Researcher: The target is thymidylate kinase from Photobacterium: MVLSECRQLMSQHSFVEARLVHDFLSAGWSIHFIDYEGNDVPLTDTYGIPCSFDSLKQAEDQVNQVGECPVRIDSLFRFAER

The starting antibody Fv, numbered sequentially along each chain: VH: EVQLEQSGAELMKPGASVKISCKATGYILFFSNIEWIKQRPGHSLEWIGEIFFGIDLEYYNEKVKGKVTFTADASSNTAYMQLSSLTSEDSAVYYCARDYGNDSYWGQGTTLTVSS VL: DIELTQSPATLSVTPGDSVSLSCRASQSVGPILHWYQQKSHESPRLLIKYARVLASGIPSRFSGSGSGTDFTLSINSVETEDFGVYFCQQNENNVYTFGGGTKLDIK

Modelled complex:
Amino acid sequence: MVLSECRQLMSQHSFVEARLVHDFLSAGWSIHFIDYEGNDVPLTDTYGIPCSFDSLKQAEDQVNQVGECPVRIDSLFRFAER
Amino acid sequence: EVQLEQSGAELMKPGASVKISCKATGYILFFSNIEWIKQRPGHSLEWIGEIFFGIDLEYYNEKVKGKVTFTADASSNTAYMQLSSLTSEDSAVYYCARDYGNDSYWGQGTTLTVSS
Amino acid sequence: DIELTQSPATLSVTPGDSVSLSCRASQSVGPILHWYQQKSHESPRLLIKYARVLASGIPSRFSGSGSGTDFTLSINSVETEDFGVYFCQQNENNVYTFGGGTKLDIK
């Protein structure tokens, strides 16, 4: 979901939390908004590719540009089998 | 599936140190986090700390600062919590746990008894 | 520190009754409040995350509501497997606090 859509949903109080997710393979941070149904809504570019940030601070600053939202740090869970 | 298997019960004397283990299966510990929780008999759950080993980030309950040390072994995918300078107030069940998404995974608990 | 106060401390009911358990935070935690169940001699089990989202495998007779400081866990038509202790928990800003618990007993 692109930045403008995330801002609109945030203004409608649609998100409970923003999770800052570290990807150990890329060493970058991504932003995942959680809605009131528990759905994961990643911040993406216009092509649907998740935005990546070089630092935790940059990711936090981006959440603040979307709107006021509780923030939680998380790590990527990539290699667990289901 | 995610599973957390803890070490067995410990009987310790005051002033000693103990190391409780938590072996994770179903995910890679160093790419994720783990939490430690204390429960004294007849008391509520007390958060001890949360550790992100792969990024060297740790959060401790202020009340246990200096009491606990967190370590891990990547090759065995095992987390450790060391408790030092044991007193009777450290007698409790200790849990390791992992929050992920809308789920939570808990170890079976490790009973620590500190007795003179 | 954010304190979570649960009430009542003990609630005695007959299977088939519907119940509500209360959790009050000392300051606003927004929707960041979770509910756990602990049966005798067992580890805690997550029931509800973010005040109202059921965890995987939790029966729909469980529900949660509230935001800010006042939260409720509801059990519609209590079953015998539901007896145990219920804890609320918050973890805003990676700081974790548990409530004192409510014991749900058979009448």

Every structure and binding outcome here is a computed prediction, not a measurement.

True or false: with VH Gly101Val, the Fv is no longer predicted to bind as well as the starting design, our reference.

Modeller: False; it binds about as well in the model. Valine packs against target Arg19, which this CDR-H3 glycine only grazes. VL Arg52 meanwhile trades its salt bridge to target Glu37 for contact with Tyr36. The reference stays.

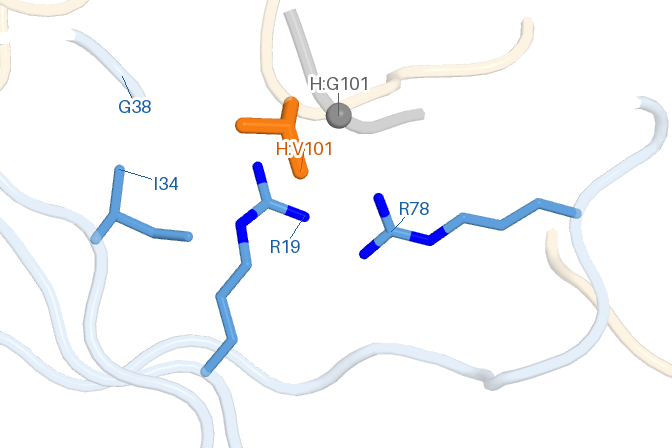
VH Gly101Val near target Arg19, Ile34 and Gly38, with the old side chain gray, the new one orange and target residues blue. Only one of the repeated predictions is pictured each time, with dashes for its possible hydrogen bonds; the text goes by what most predictions agree on, which may be fewer bonds.

Researcher: Is VH Phe52Leu an improvement?

Modeller: No, predicted binding is on par. In CDR-H2, phenylalanine covers target Ile73, Asp74 and Ser75, while leucine reaches only Ile73. New hydrogen bonds, from VH Asn33 to target Ser75 and VL Asn94 to the target Val71 backbone, may compensate. Phenylalanine stays.

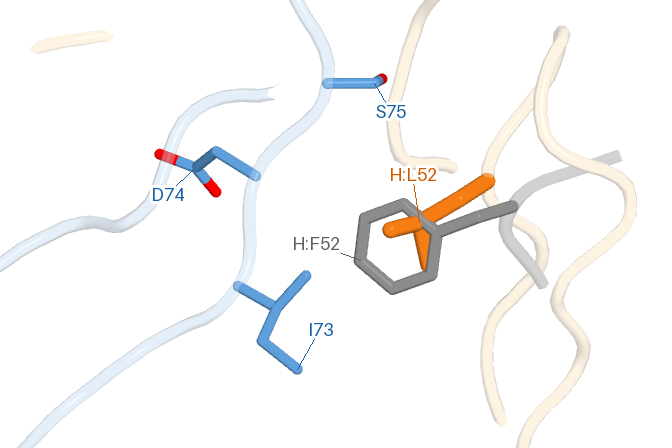
VH Phe52Leu beside target Ile73, Asp74 and Ser75.

Researcher: True or false: VH Ile28Trp would outperform the reference.

Modeller: False, the two are predicted to tie. Isoleucine in CDR-H1 brushes target Phe77 and Phe79. Tryptophan rests against Phe79, but the VL Arg52 salt bridge goes, and the mutation is not kept.

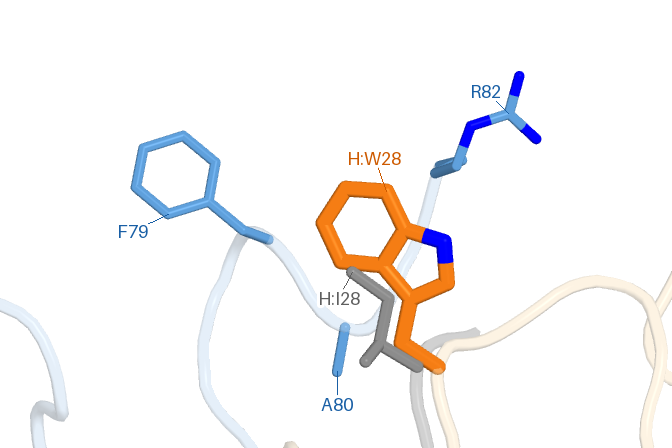
VH Ile28Trp with target Phe79, Ala80 and Arg82.

Researcher: Does VH Gly26Leu cost us anything?

Modeller: No, predicted binding holds. Glycine skims target Phe77 and Ala80, whereas leucine packs against Phe79. Losses elsewhere, including the salt bridge from VH Glu50 to target Arg72, may cancel that hydrophobic gain. Glycine stays.

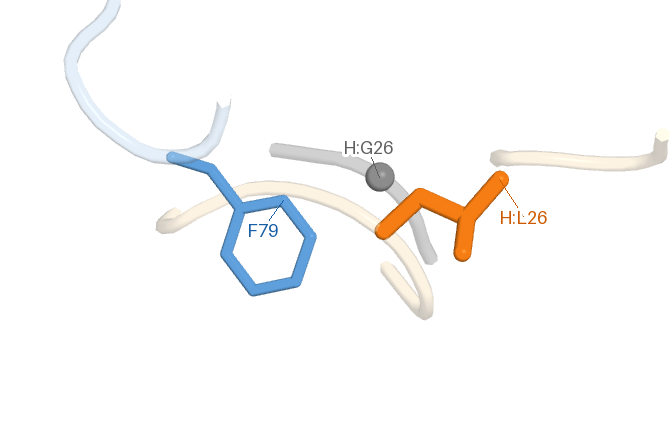
VH Gly26Leu beside target Phe79.

Researcher: True or false: VL Asn93Asp makes a weaker binder.

Modeller: False; computed binding barely shifts. This CDR-L3 asparagine hardly meets target Val71, and aspartate finds no lasting partner for its charge. The reference is unchanged.

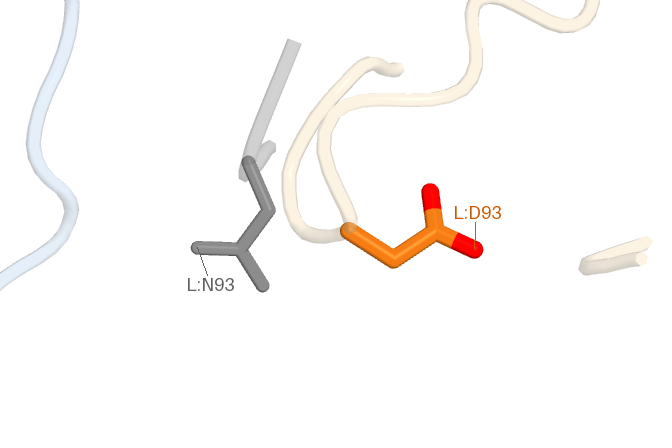
VL Asn93Asp, with the old binder laid onto the new pose and no target residue close enough to draw.

Researcher: True or false: with VH Phe31Leu, binding falls short of the reference.

Modeller: False; it is expected to bind just as well. Leucine keeps the contact with target Phe24 and exchanges Phe79 for Phe77, so this aromatic patch seems not to need a ring in return. We keep the reference.

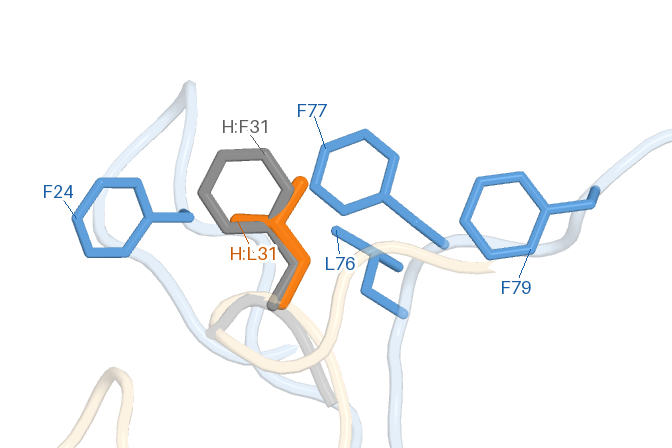
VH Phe31Leu among target Phe24, Leu76, Phe77 and Phe79.

Researcher: Does VH Tyr27Ile improve on the reference?

Modeller: No, it is predicted to be level. Tyrosine lies against target Phe77 and isoleucine makes no stable contact, suggesting this pairing contributes little for now. Tyrosine remains.

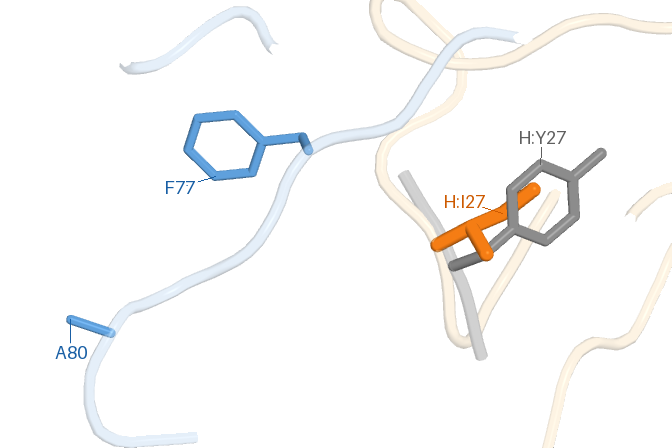
VH Tyr27Ile near target Phe77 and Ala80.

Researcher: True or false: VH Phe52His would beat the reference.

Modeller: False, the prediction is a tie. Histidine still packs against target Ile73, and its polar ring hydrogen-bonds to Ser75, perhaps making up for lost packing on Asp74 and Ser75. It is not adopted.

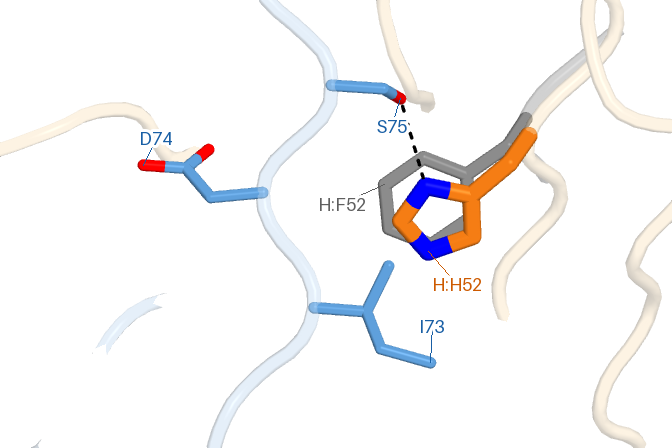
VH Phe52His beside target Ile73, Asp74 and Ser75.

Researcher: Is there a cost to VL Ile32Tyr?

Modeller: Yes, a large loss of predicted binding. Isoleucine in CDR-L1 nestles against target Val16, Glu17 and Pro70. With tyrosine the model cannot place the Fv reliably, so crowding by the larger ring is only a guess. Isoleucine stays.

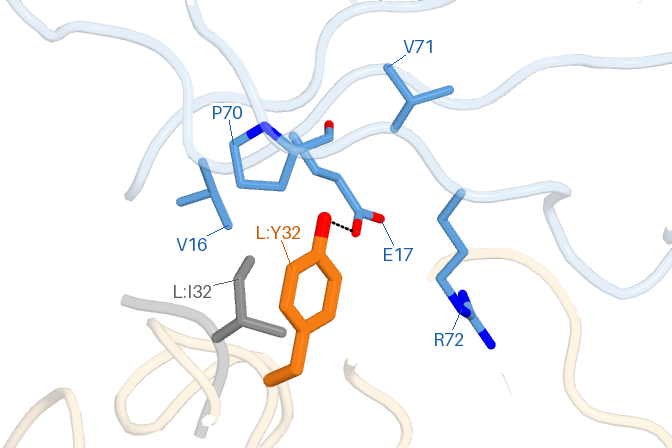
VL Ile32Tyr with target Val16, Glu17, Pro70 and Arg72.

Researcher: True or false: VH Phe31Ala weakens binding.

Modeller: False, predicted binding strengthens. Alanine keeps target Phe24 and gives up Phe79, which VH Val2 now contacts. Backbone-to-backbone hydrogen bonds also form, from VH Gly26 to target Ala80 and VH Ile28 to target Arg78. Since leucine only tied, I infer that a much smaller side chain lets CDR-H1 settle along the target's loop. This variant becomes the reference.

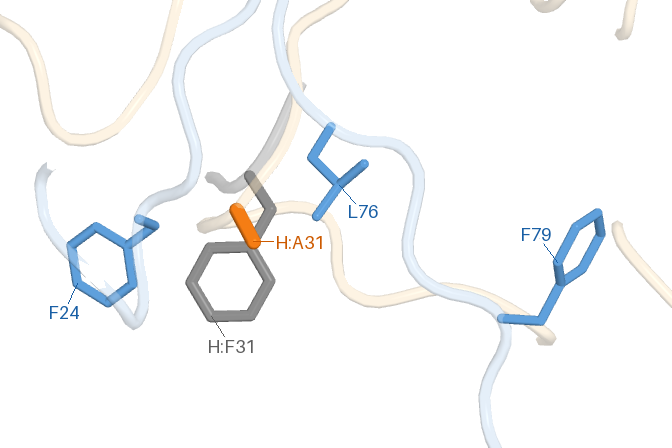
VH Phe31Ala with target Phe24, Leu76 and Phe79.

Researcher: True or false: with VL Ile32Val, the Fv no longer matches that reference.

Modeller: True, it is predicted to bind less well. One carbon shorter, valine keeps target Pro70 but loses Glu17. Farther off, the VH Ile28 backbone bond and VH Val2 packing disappear. With tyrosine also losing, the site appears to be selective for size. Isoleucine remains.

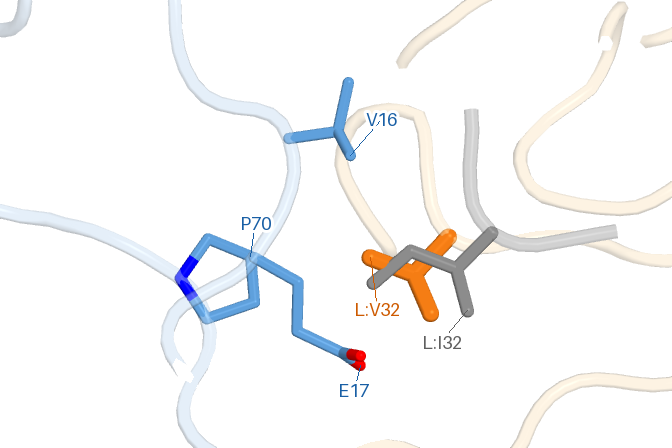
VL Ile32Val beside target Val16, Glu17 and Pro70.

Researcher: Is VL Val53Leu an improvement?

Modeller: No, a predicted step backward, so valine stays. This CDR-L2 residue sits against target Glu37 and Gly38, and leucine retains only Glu37. A compact side chain probably fits closer to the backbone that the glycine leaves exposed.

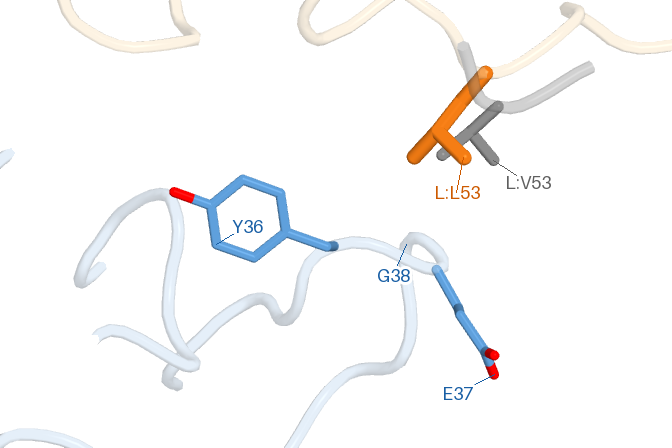
VL Val53Leu near target Tyr36, Glu37 and Gly38.

Researcher: True or false: VL Pro31Arg would outperform the reference.

Modeller: True, in the prediction, and it becomes the new reference. Arginine packs against target Val16 and Tyr36, as proline does in this CDR-L1 position. No salt bridge appears, and VL Arg52 and VL Tyr96 lose hydrogen bonds to the target, so the contacts don't explain the gain.

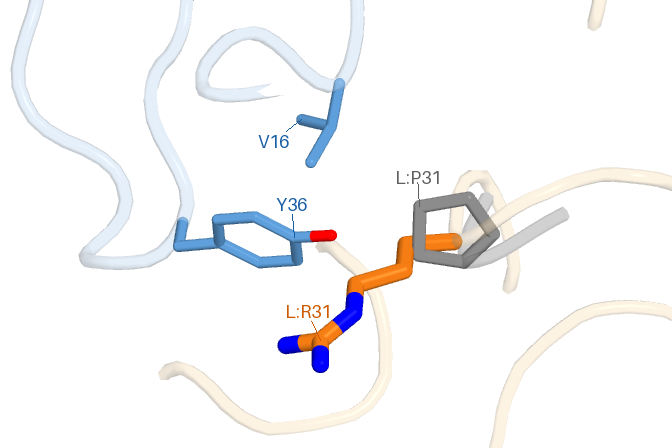
VL Pro31Arg beside target Val16 and Tyr36.

Researcher: Does VH Ile28Leu cost anything?

Modeller: Yes, modelled binding drops. Leucine preserves the backbone bond to target Arg78 but loses isoleucine's packing against it, and VH Asn33 lets go of target Ser75. Tryptophan tied before this loop pairing formed; side-chain shape may matter more now. We keep isoleucine.

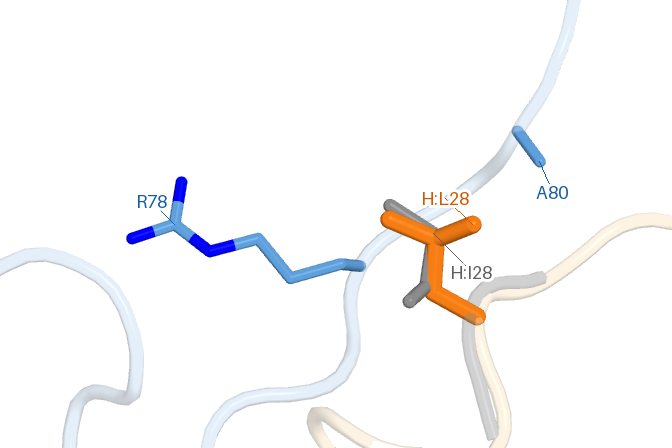
VH Ile28Leu with target Arg78 and Ala80.

Researcher: True or false: VH Ser32Ile makes a weaker binder.

Modeller: True, far weaker by prediction. Serine lightly touches target Ser75 and Leu76. Isoleucine reaches target Phe77, but VH Tyr100 loses that ring, and the backbone bonds from VH Gly26 and Ile28 both break. The bulk probably wedges the loops apart. Serine stays.

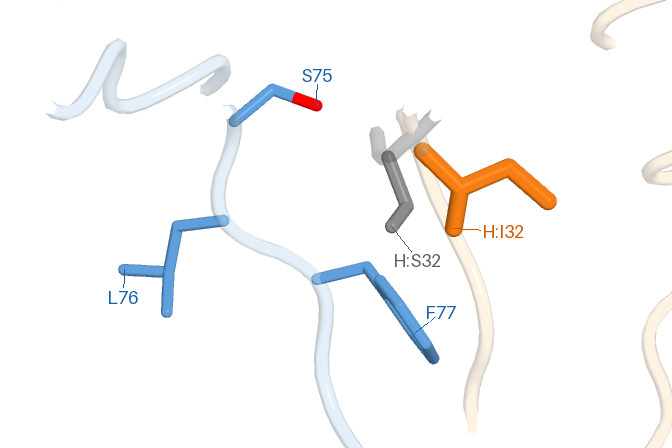
VH Ser32Ile near target Ser75, Leu76 and Phe77.

Researcher: True or false: with VH Tyr100Glu, the Fv no longer binds as well.

Modeller: True, predicted binding falls. The CDR-H3 tyrosine packs against target Phe77, while glutamate, a poor match for a hydrophobic patch, only grazes Leu76. VH Ile28 and Ala31 pick up Phe77, but the VH Val2 contacts and VH Gly26 backbone bond go. Tyrosine is retained.

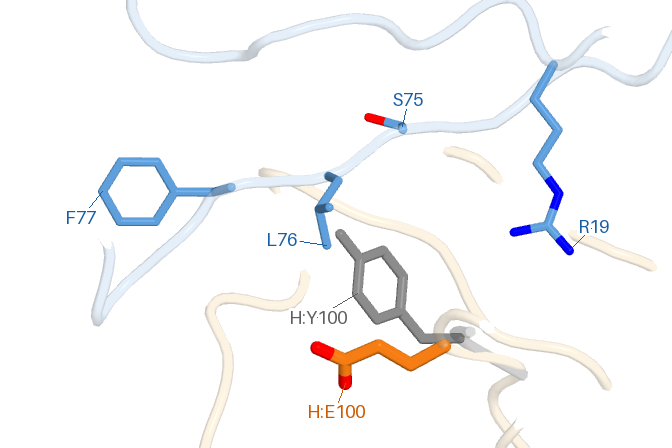
VH Tyr100Glu with target Arg19, Leu76 and Phe77.

Researcher: Is VL Asn91Asp an improvement?

Modeller: Yes, a predicted improvement, and the new reference. Asparagine in CDR-L3 scarcely reaches target Arg72, whereas aspartate forms a salt bridge with it. VH Glu50 regains its own bridge to that arginine, and VL Tyr50 hydrogen-bonds to target Arg19. These apparently outweigh the like charges of VL Asp91 near target Glu17 and VL Lys49 near target Arg19.

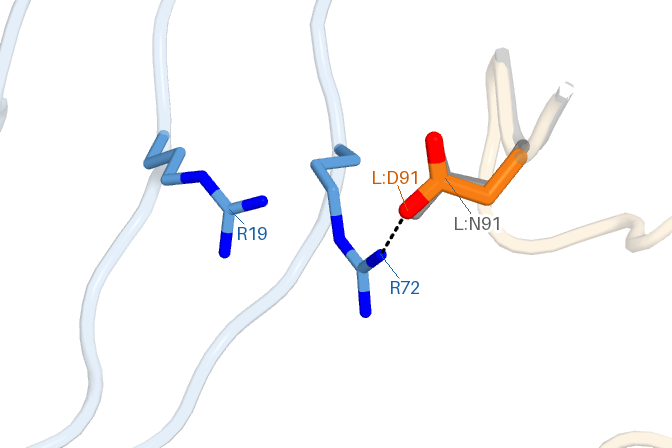
VL Asn91Asp with target Arg19 and Arg72.

Researcher: True or false: VH Phe52Leu, made on this reference, would outperform it.

Modeller: False, it is predicted to do far worse. Leucine keeps phenylalanine's contacts with target Ile73 and Asp74. Yet the VH Gly26 and Ile28 backbone bonds vanish, while new ones link VH Ala31 to target Phe77 and VH Phe53 to target Ser75. The same mutation tied earlier, so the ring may help hold an arrangement that the starting design lacks. Phenylalanine stays.

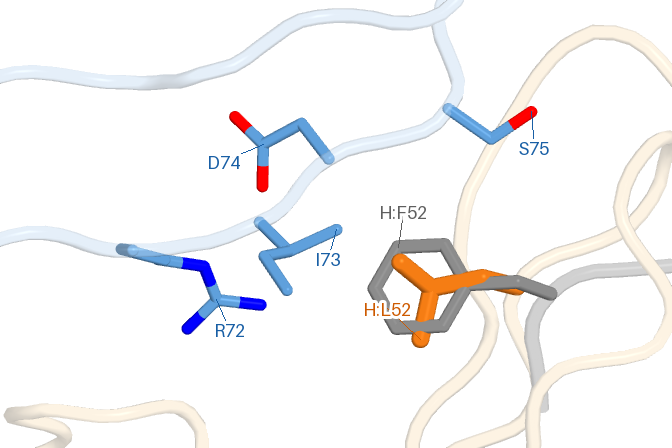
VH Phe52Leu beside target Arg72, Ile73, Asp74 and Ser75.

Researcher: Which design is best overall?

Modeller: The one with VH Phe31Ala + VL Pro31Arg + VL Asn91Asp, predicted to bind far better than the start, with a confidently modelled interface: VH: EVQLEQSGAELMKPGASVKISCKATGYILFASNIEWIKQRPGHSLEWIGEIFFGIDLEYYNEKVKGKVTFTADASSNTAYMQLSSLTSEDSAVYYCARDYGNDSYWGQGTTLTVSS VL: DIELTQSPATLSVTPGDSVSLSCRASQSVGRILHWYQQKSHESPRLLIKYARVLASGIPSRFSGSGSGTDFTLSINSVETEDFGVYFCQQDENNVYTFGGGTKLDIK

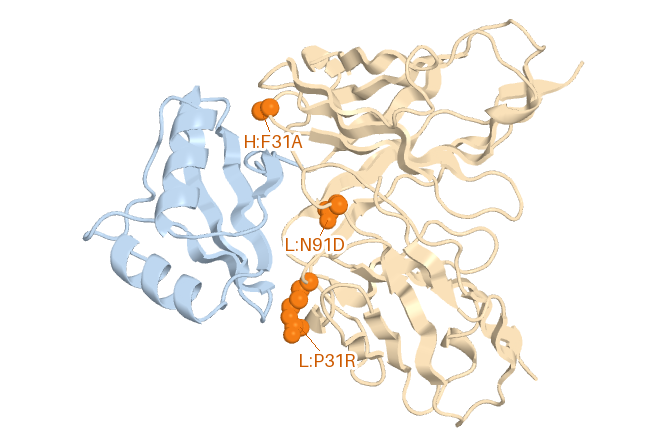
The final complex, with the target pale blue, the binder pale orange and side chains that differ from the start as orange spheres.

Researcher: What does this target want from a binder?

Modeller: The predictions favor a CDR-H1 lying close along the target's loop from Phe77 to Ala80, with backbone bonds from VH Gly26 and Ile28 and small side chains at VH 31 and 32. VH Val2 and Tyr100 supply hydrophobic cover for target Phe77 and Phe79, and VH Phe52 sets a ring against target Ile73 and Asp74.

They also favor acids around target Arg72, at VH 50 and VL 91. Elsewhere on VL, they prefer Ile32 against target Glu17 and Pro70, Val53 against target Gly38 and, for unclear reasons, Arg31 beside target Val16 and Tyr36.

They disfavor bulk at VH 32, glutamate at VH 100, resizing VL Ile32, and leucine at VL 53. Once the loop pairing has formed, leucine at VH 28 or 52 is also best avoided.